# Side-chain replacements in a nanobody against a TfoX N-terminal domain-containing protein

The target is a TfoX N-terminal domain-containing protein from the Terrabacteria group.

Target sequence: MDKMKFNQSHKDVLDRLLLQDARVRPGAMFGYPAYYVGRKLAMCLYEGGIGLKVPEAVAMQLLYADPNAVPFQPLGKRRMREWVQINLQNSDEYGRYVSVFEQPSSTWTACRGADAR

Starting nanobody, numbered sequentially along the chain: QVQLQESGGGLVQAGGSLRLSCAASGNISSDNPRGWYRQAPGKERELVAGIISDDRALYADSVKGRFTISRDNAKNTVYLQMNSLKPEDTAVYYCAVKLLGYNPSGRSELYWGQGTQVTVSS

All structures and effects on binding described here come from computation rather than experiment.

## Asp54Gly, Arg107Thr and Ser108Asp

Combining Asp54Gly, Arg107Thr and Ser108Asp gives a large predicted loss. In the starting nanobody, Asp54 in CDR2 forms a salt bridge with target Arg79, while Arg107 and the Ser108 backbone in CDR3 contact target Pro67. The design cannot be placed reliably on the target, perhaps because both patches are disturbed at once.

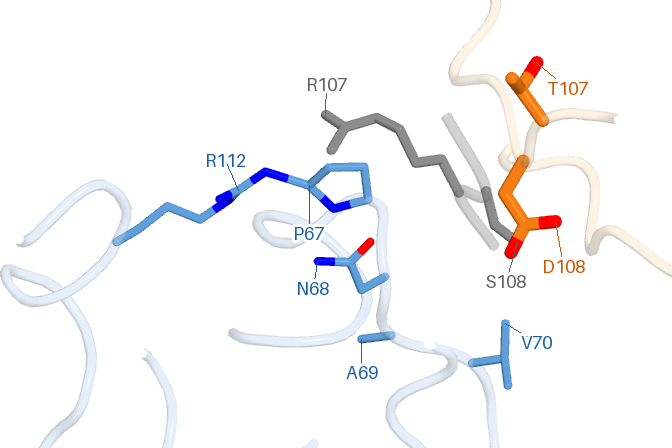
Ser108Asp and Arg107Thr overlaid on the parent pose near target Pro67 and Asn68, with old side chains gray, new ones orange and target residues blue. Only one of the repeated predictions is pictured each time, with dashes for its possible hydrogen bonds; the description keeps to bonds found in a majority of the models.

## Arg34His, Arg56Ile and Leu100Gln

Predicted binding is reduced by Arg34His, Arg56Ile and Leu100Gln. In the parent sequence, the Arg34 backbone hydrogen-bonds to target Tyr64, Arg56 pairs with target Glu56, and Leu100 rests against target Val70 and Pro71. A polar glutamine may suit that nonpolar patch poorly, although the new contacts are uncertain.

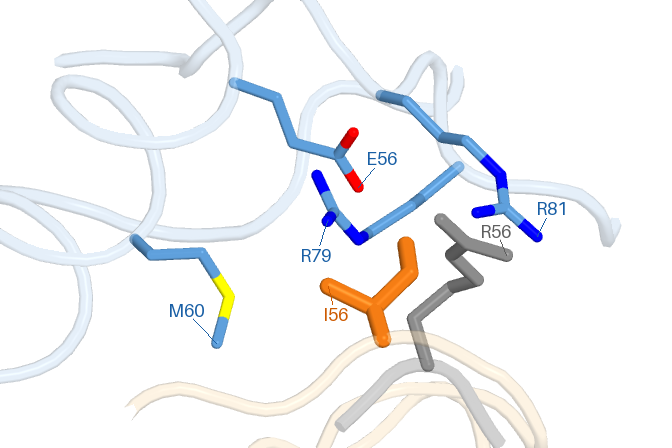
Arg56Ile beside target Glu56, Met60, Arg79 and Arg81.

## Ile52Leu, Arg56Phe and Ser108Ile

Together, Ile52Leu, Arg56Phe and Ser108Ile are predicted to weaken binding. Leu52 retains contact with target Met60, Tyr64 and Arg79 and adds Leu63. Phe56 lies against target Glu56 and Met60 but cannot form the former salt bridge. The backbone hydrogen bond from position 108 to target Pro67 also disappears, along with Arg107's packing there, and these losses may outweigh the added nonpolar contact.

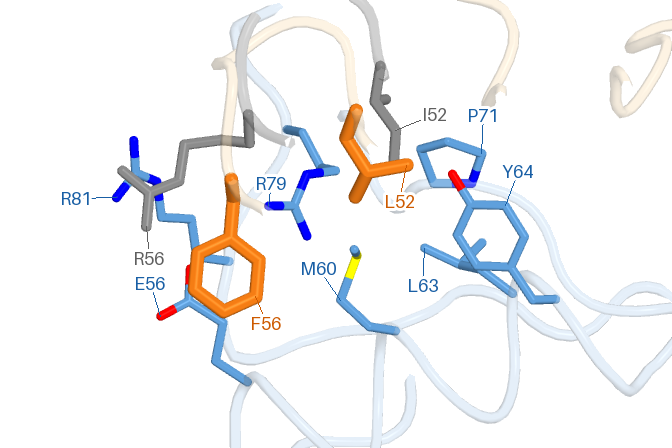
Ile52Leu and Arg56Phe near target Glu56, Met60, Leu63 and Tyr64.

## Leu58Tyr, Ser105Gly and Gly106Arg

With Leu58Tyr, Ser105Gly and Gly106Arg, predicted binding is essentially unchanged. Tyr58 extends the leucine's contact with target Met60 to Glu56 and Ala57, and the Gly105 backbone hydrogen-bonds to target Gln89. However, the nanobody shifts, separating Ile52 from target Tyr64 and breaking the Arg56 salt bridge. Gains and losses appear to cancel, and the parent sequence is retained.

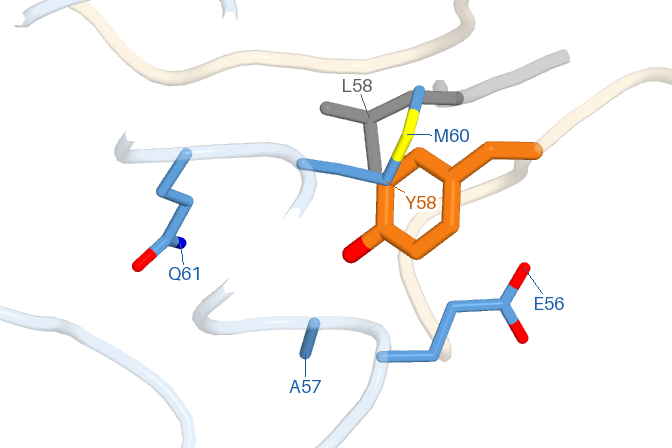
Leu58Tyr beside target Glu56, Ala57, Met60 and Gln61.

## Lys98Phe, Tyr102Leu and Arg107Asn

A large predicted loss follows Lys98Phe, Tyr102Leu and Arg107Asn. The parent's Lys98 donates hydrogen bonds to the backbone of target Leu63, Asp66 and Ala69, at the end of a helix where exposed carbonyls suit a positive amine. Phenylalanine cannot supply these bonds, a plausible cause, although the design yields no dependable complex to inspect.

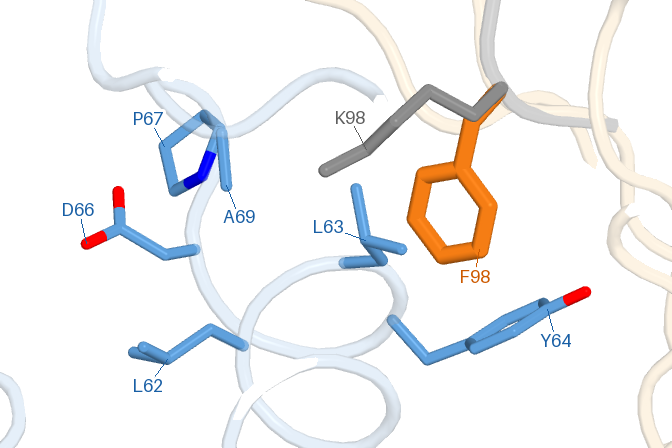
Lys98Phe overlaid on the parent pose near target Leu63, Asp66 and Ala69.

## Gly50Ser, Ser105Ile and Arg107Ile

Gly50Ser, Ser105Ile and Arg107Ile greatly reduce predicted binding. In the parent, Gly50 grazes target Tyr64, Ser105 grazes target Gln89 and Arg107 lies against target Pro67. No reliable binding mode emerges; one possibility is that a side chain at position 50 crowds the target tyrosine.

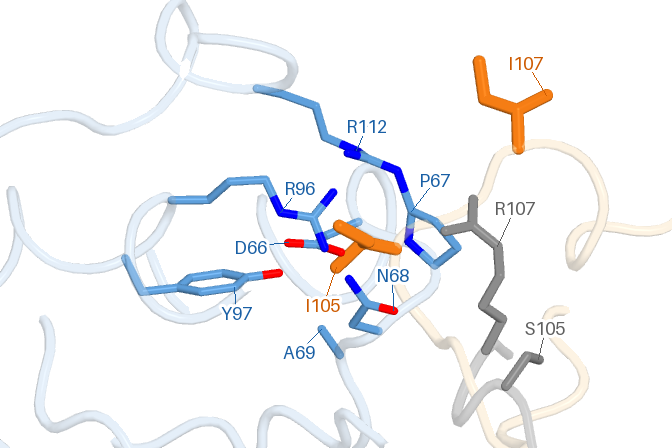
Ser105Ile and Arg107Ile superimposed on the parent pose near target Pro67, Asn68 and Arg96.

## Tyr102Asp, Gly106Arg and Leu110Phe

Tyr102Asp, Gly106Arg and Leu110Phe improve predicted binding. Whereas Leu110 scarcely reaches target Tyr64, the larger, aromatic Phe110 packs against it. Position 102 has no stable target contact before or after, and Arg106 only brushes target Asn87. Phe110 is therefore the likeliest contributor, though it is not tested alone. All three replacements enter the parent sequence.

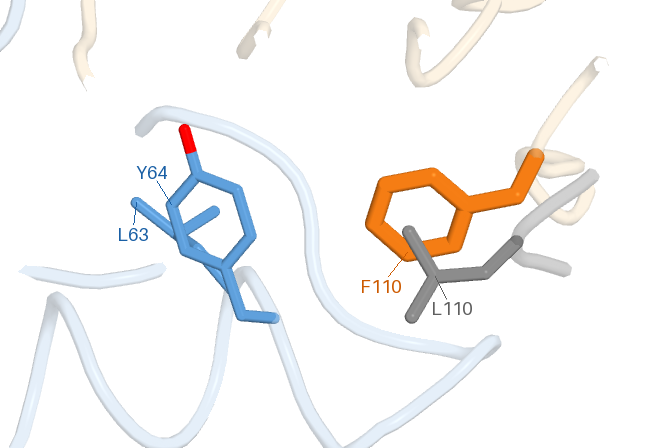
Leu110Phe beside target Leu63 and Tyr64.

## Ile52Leu, Asp55Gly, Arg56Tyr and Leu58Tyr

Combining Ile52Leu, Asp55Gly, Arg56Tyr and Leu58Tyr gives a predicted gain, and this design becomes the parent sequence. Tyr56 exchanges the salt bridge to target Glu56 for a hydrogen bond, preserves packing with target Met60 and Arg81, and removes a positive charge beside the latter. Tyr58 covers target Ala57 and Met60 and hydrogen-bonds to Gln61.

Leu52 keeps the isoleucine's partners, position 55 still has no stable contact, and Asp54 loses both a salt bridge to target Arg81 and a like-charge approach to target Glu56. The tyrosines plausibly suit this helix by covering its nonpolar surface while bonding to its polar residues, but their contributions are not isolated.

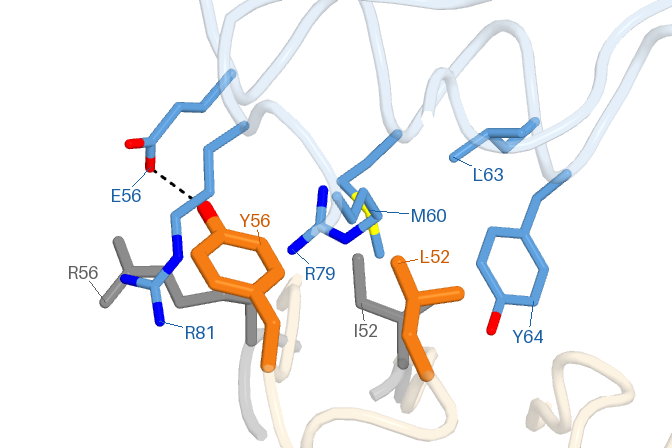
Arg56Tyr and Ile52Leu near target Glu56, Met60, Tyr64 and Arg81.

## Arg34Ile, Gly50Ser, Ile51Arg and Arg107Trp

Predicted binding falls sharply with Arg34Ile, Gly50Ser, Ile51Arg and Arg107Trp. The parent's Arg34 and Ile51 hydrogen-bond to target Tyr64 through their backbones, with Gly50 nearby, while Arg107 bonds to target Asn68. The new arrangement is uncertain, but changing side chains could displace the backbone that holds the tyrosine.

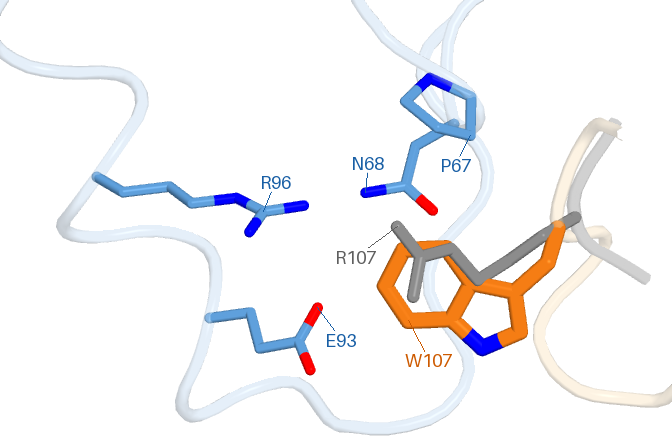
Arg107Trp overlaid on the parent pose near target Pro67, Asn68 and Arg96.

## Asn103Gly, Ser105Leu and Arg107Lys

Asn103Gly, Ser105Leu and Arg107Lys leave predicted binding about the same. Lys107 preserves the arginine's contacts with target Pro67 and Asn68, and position 103 remains marginal. Leu105 now meets target Gln89, and Pro104 gains target Leu88 and Gln89. This extra packing brings no evident benefit, and the replacements are not carried forward.

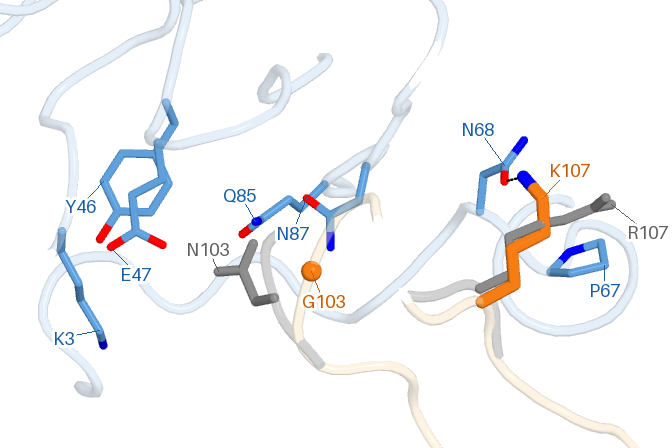
Arg107Lys and Asn103Gly near target Lys3, Pro67, Asn68 and Asn87.

## Pro33Arg, Arg34Ser, Leu52Ile and Asp54Thr

Pro33Arg, Arg34Ser, Leu52Ile and Asp54Thr are predicted to weaken binding greatly. The first three positions all contact target Tyr64 in the parent, and Asp54 pairs with target Arg79. With no trustworthy model of the complex, crowding by Arg33 and loss of the salt bridge remain possible explanations.

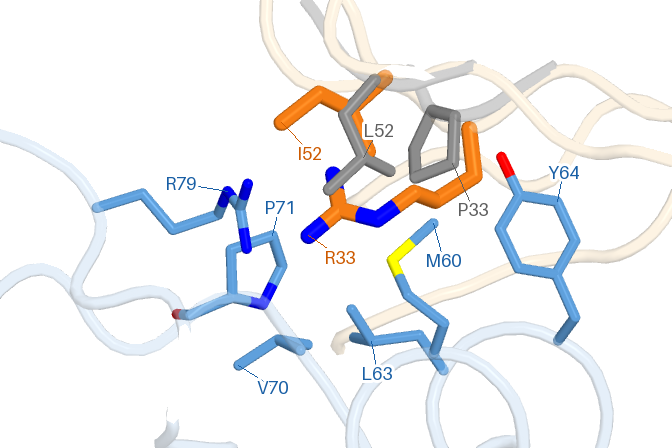
Pro33Arg and Leu52Ile superimposed on the parent pose near target Met60, Tyr64 and Pro71.

## Tyr58Glu, Lys98Thr and Ser105Phe

The design carrying Tyr58Glu, Lys98Thr and Ser105Phe shows a large predicted loss. Its placement is unresolved, but glutamate removes the ring that covers target Ala57 and Met60, and threonine is probably too short to reach the target carbonyls bound by Lys98.

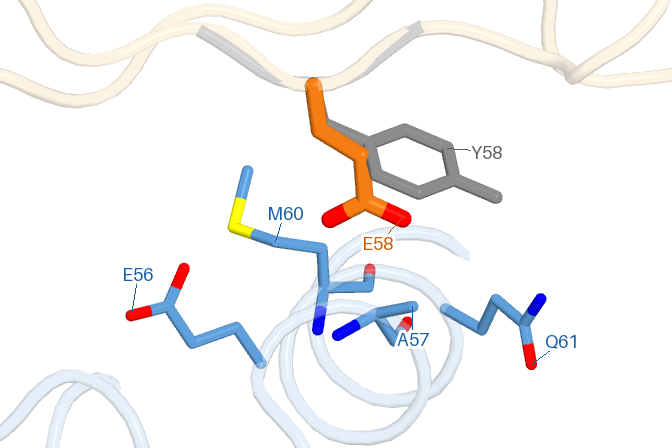
Tyr58Glu overlaid on the parent pose near target Glu56, Ala57, Met60 and Gln61.

## Leu100Val, Asn103Arg, Pro104Ser and Ser105Gly

Leu100Val, Asn103Arg, Pro104Ser and Ser105Gly reduce predicted binding. The shorter Val100 keeps target Val70 but loses Pro71, and Ser104 gives up the proline's contact with target Gly48. Arg103 gains a salt bridge to target Glu47, which apparently does not offset the lost packing and a possibly more flexible CDR3.

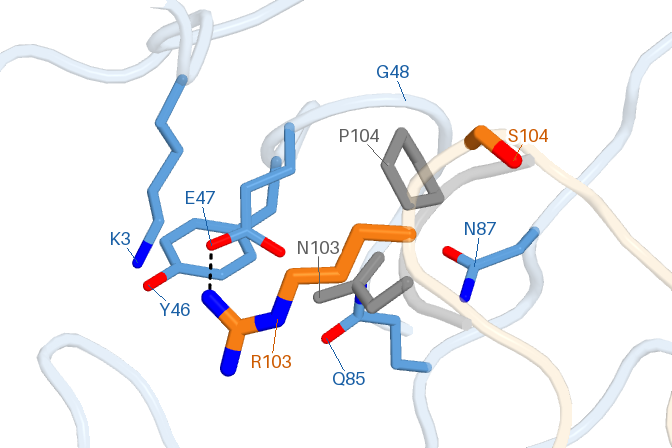
Asn103Arg and Pro104Ser near target Lys3, Glu47 and Gly48.

## Gly50Glu, Tyr56Asp, Asn103Ser and Ser108Leu

With Gly50Glu, Tyr56Asp, Asn103Ser and Ser108Leu, predicted binding is greatly reduced. The new contacts cannot be assigned. Judging from the parent, Glu50 would bring bulk and charge beside target Met60 and Tyr64, Asp56 could repel target Glu56, and Leu108 lacks the hydroxyl that bonds to the backbone of target Pro67.

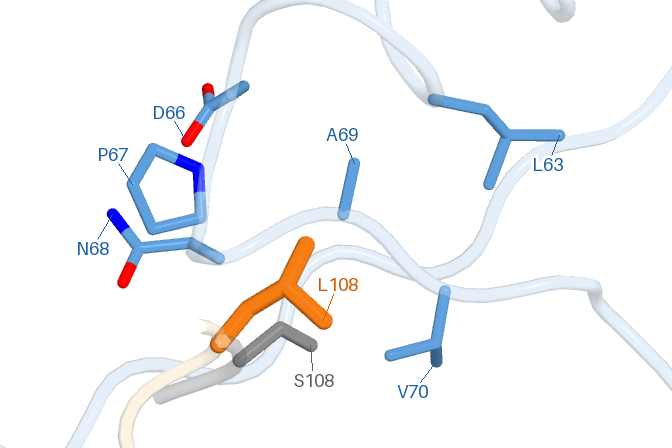
Ser108Leu superimposed on the parent pose near target Asp66, Pro67 and Asn68.

## Asn103Ser, Ser108Trp and Phe110Trp

Asn103Ser, Ser108Trp and Phe110Trp produce a large predicted loss. Trp108 reaches target Val70 but forfeits the serine's hydrogen bonds to target Pro67. Whereas Phe110 spans target Tyr64 through Pro67, Trp110 retains only Tyr64. Binder Pro33 and Tyr37 also stop packing against that tyrosine, and Tyr56 loses its hydrogen bond, suggesting that the bulky indoles disturb the wider interface.

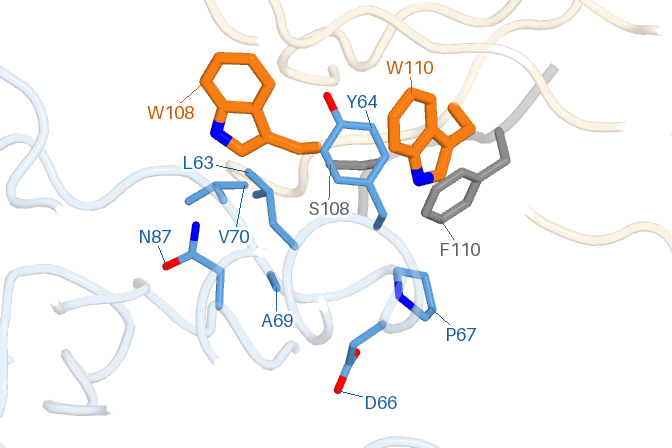
Phe110Trp and Ser108Trp near target Tyr64, Pro67 and Val70.

## Gly50Ile, Lys98Trp, Asn103Tyr and Phe110Val

Together, Gly50Ile, Lys98Trp, Asn103Tyr and Phe110Val are predicted to weaken binding severely. No convincing complex is obtained. Tryptophan is unlikely to reproduce the lysine's hydrogen bonds to the target backbone, and valine offers less surface than phenylalanine for covering target Tyr64 through Pro67.

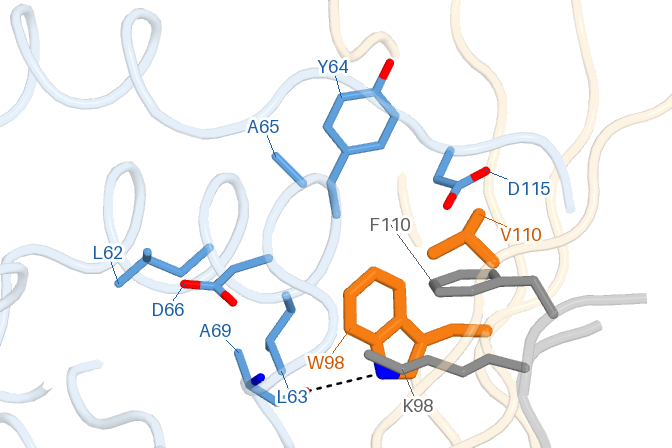
Lys98Trp and Phe110Val near target Leu63, Tyr64, Asp66 and Ala69.

## Asp54Tyr, Tyr56Leu and Phe110Gly

A large predicted loss accompanies Asp54Tyr, Tyr56Leu and Phe110Gly. These replacements remove, respectively, the charge that pairs with target Arg79, the hydroxyl that bonds to target Glu56 and the ring beside target Tyr64. Their combined absence may explain why the nanobody finds no well-defined orientation.

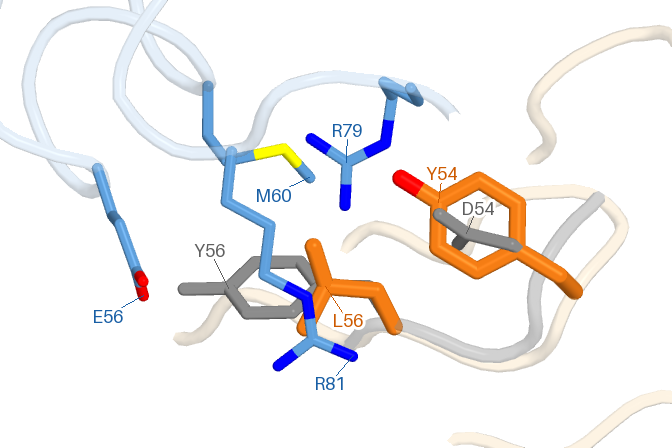
Tyr56Leu and Asp54Tyr overlaid on the parent pose near target Glu56, Met60, Arg79 and Arg81.

## Gly50Ala, Tyr58Ile and Phe110Leu

Predicted binding is much reduced by Gly50Ala, Tyr58Ile and Phe110Leu. Isoleucine cannot make the tyrosine's hydrogen bond to target Gln61, and Leu110 restores a residue that only skims target Tyr64 in the starting design. Even alanine may be too large at position 50, although the modelled geometry is too uncertain to confirm this.

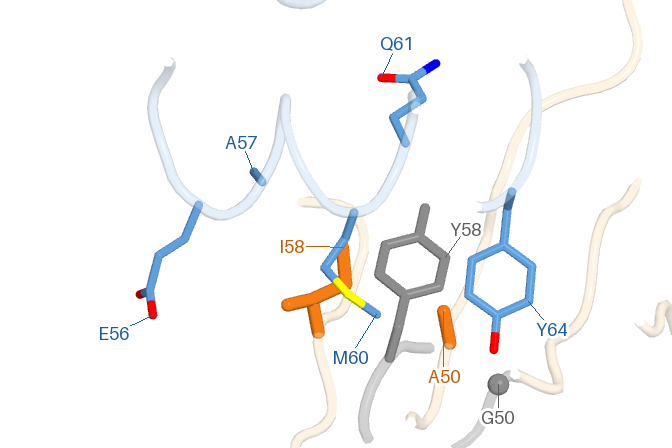
Tyr58Ile and Gly50Ala near target Ala57, Met60, Gln61 and Tyr64.

## Gly35Arg, Lys98Arg, Leu100Met and Phe110Arg

Gly35Arg, Lys98Arg, Leu100Met and Phe110Arg give a large predicted loss. The design has no reliable placement. Arginines at positions 35 and 110 would put bulky charges where glycine and phenylalanine border target Tyr64. Arg98 preserves the positive charge, but its broader end group may fit the target carbonyls less well.

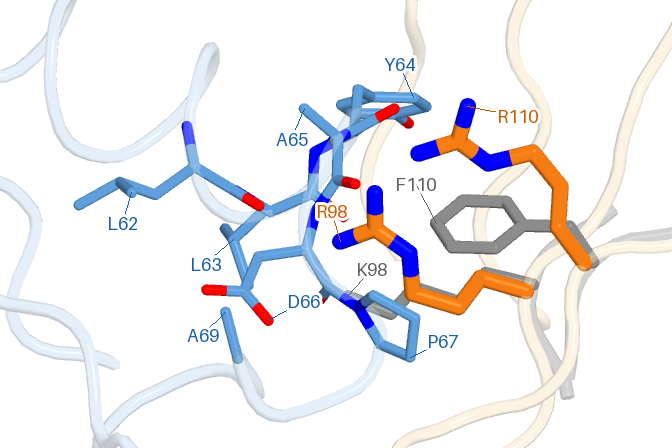
Lys98Arg and Phe110Arg superimposed on the parent pose near target Leu63, Tyr64, Asp66 and Ala69.

## Final sequence and target preferences

The best design carries Ile52Leu, Asp55Gly, Arg56Tyr, Leu58Tyr, Tyr102Asp, Gly106Arg and Leu110Phe. It shows a large predicted gain over the starting nanobody, and its interface is modelled with moderate confidence.

Final sequence: QVQLQESGGGLVQAGGSLRLSCAASGNISSDNPRGWYRQAPGKERELVAGILSDGYAYYADSVKGRFTISRDNAKNTVYLQMNSLKPEDTAVYYCAVKLLGDNPSRRSEFYWGQGTQVTVSS

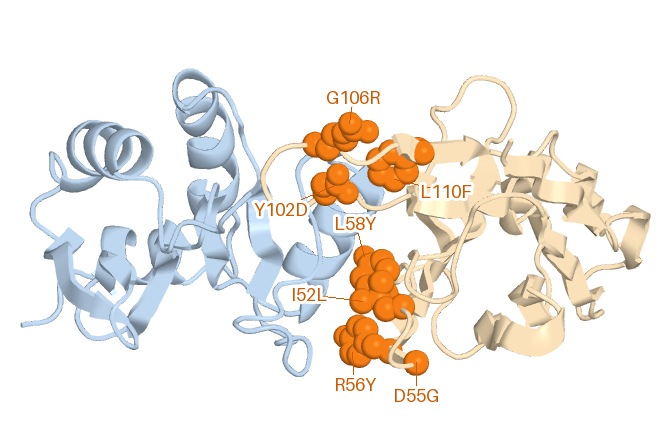
The final complex, with the target pale blue, the binder pale orange and side chains that differ from the start as orange spheres.

The predictions favor a binder that encloses target Tyr64, using Pro33, Tyr37, Leu47, Leu52 and Phe110 for packing and the backbones of Arg34 and Ile51 for hydrogen bonds. Along the same helix, they favor tyrosines at binder positions 56 and 58, whose rings cover target Met60 while their hydroxyls can reach target Glu56 and Gln61. Around this core, the preferred binder has an acidic Asp54 for target Arg79, Lys98 for the carbonyls at the helix end, a nonpolar Leu100 for target Val70 and Pro71, and a small, polar Ser108 for target Pro67.

The predictions disfavor adding a side chain at Gly50, replacing Asp54 or Lys98, enlarging Ser108, or exchanging Phe110 for a smaller, bulkier or charged residue. Extra peripheral contacts from binder positions 103 to 105 bring no clear predicted gain. Because every design combines several replacements, these preferences for individual positions remain inferences.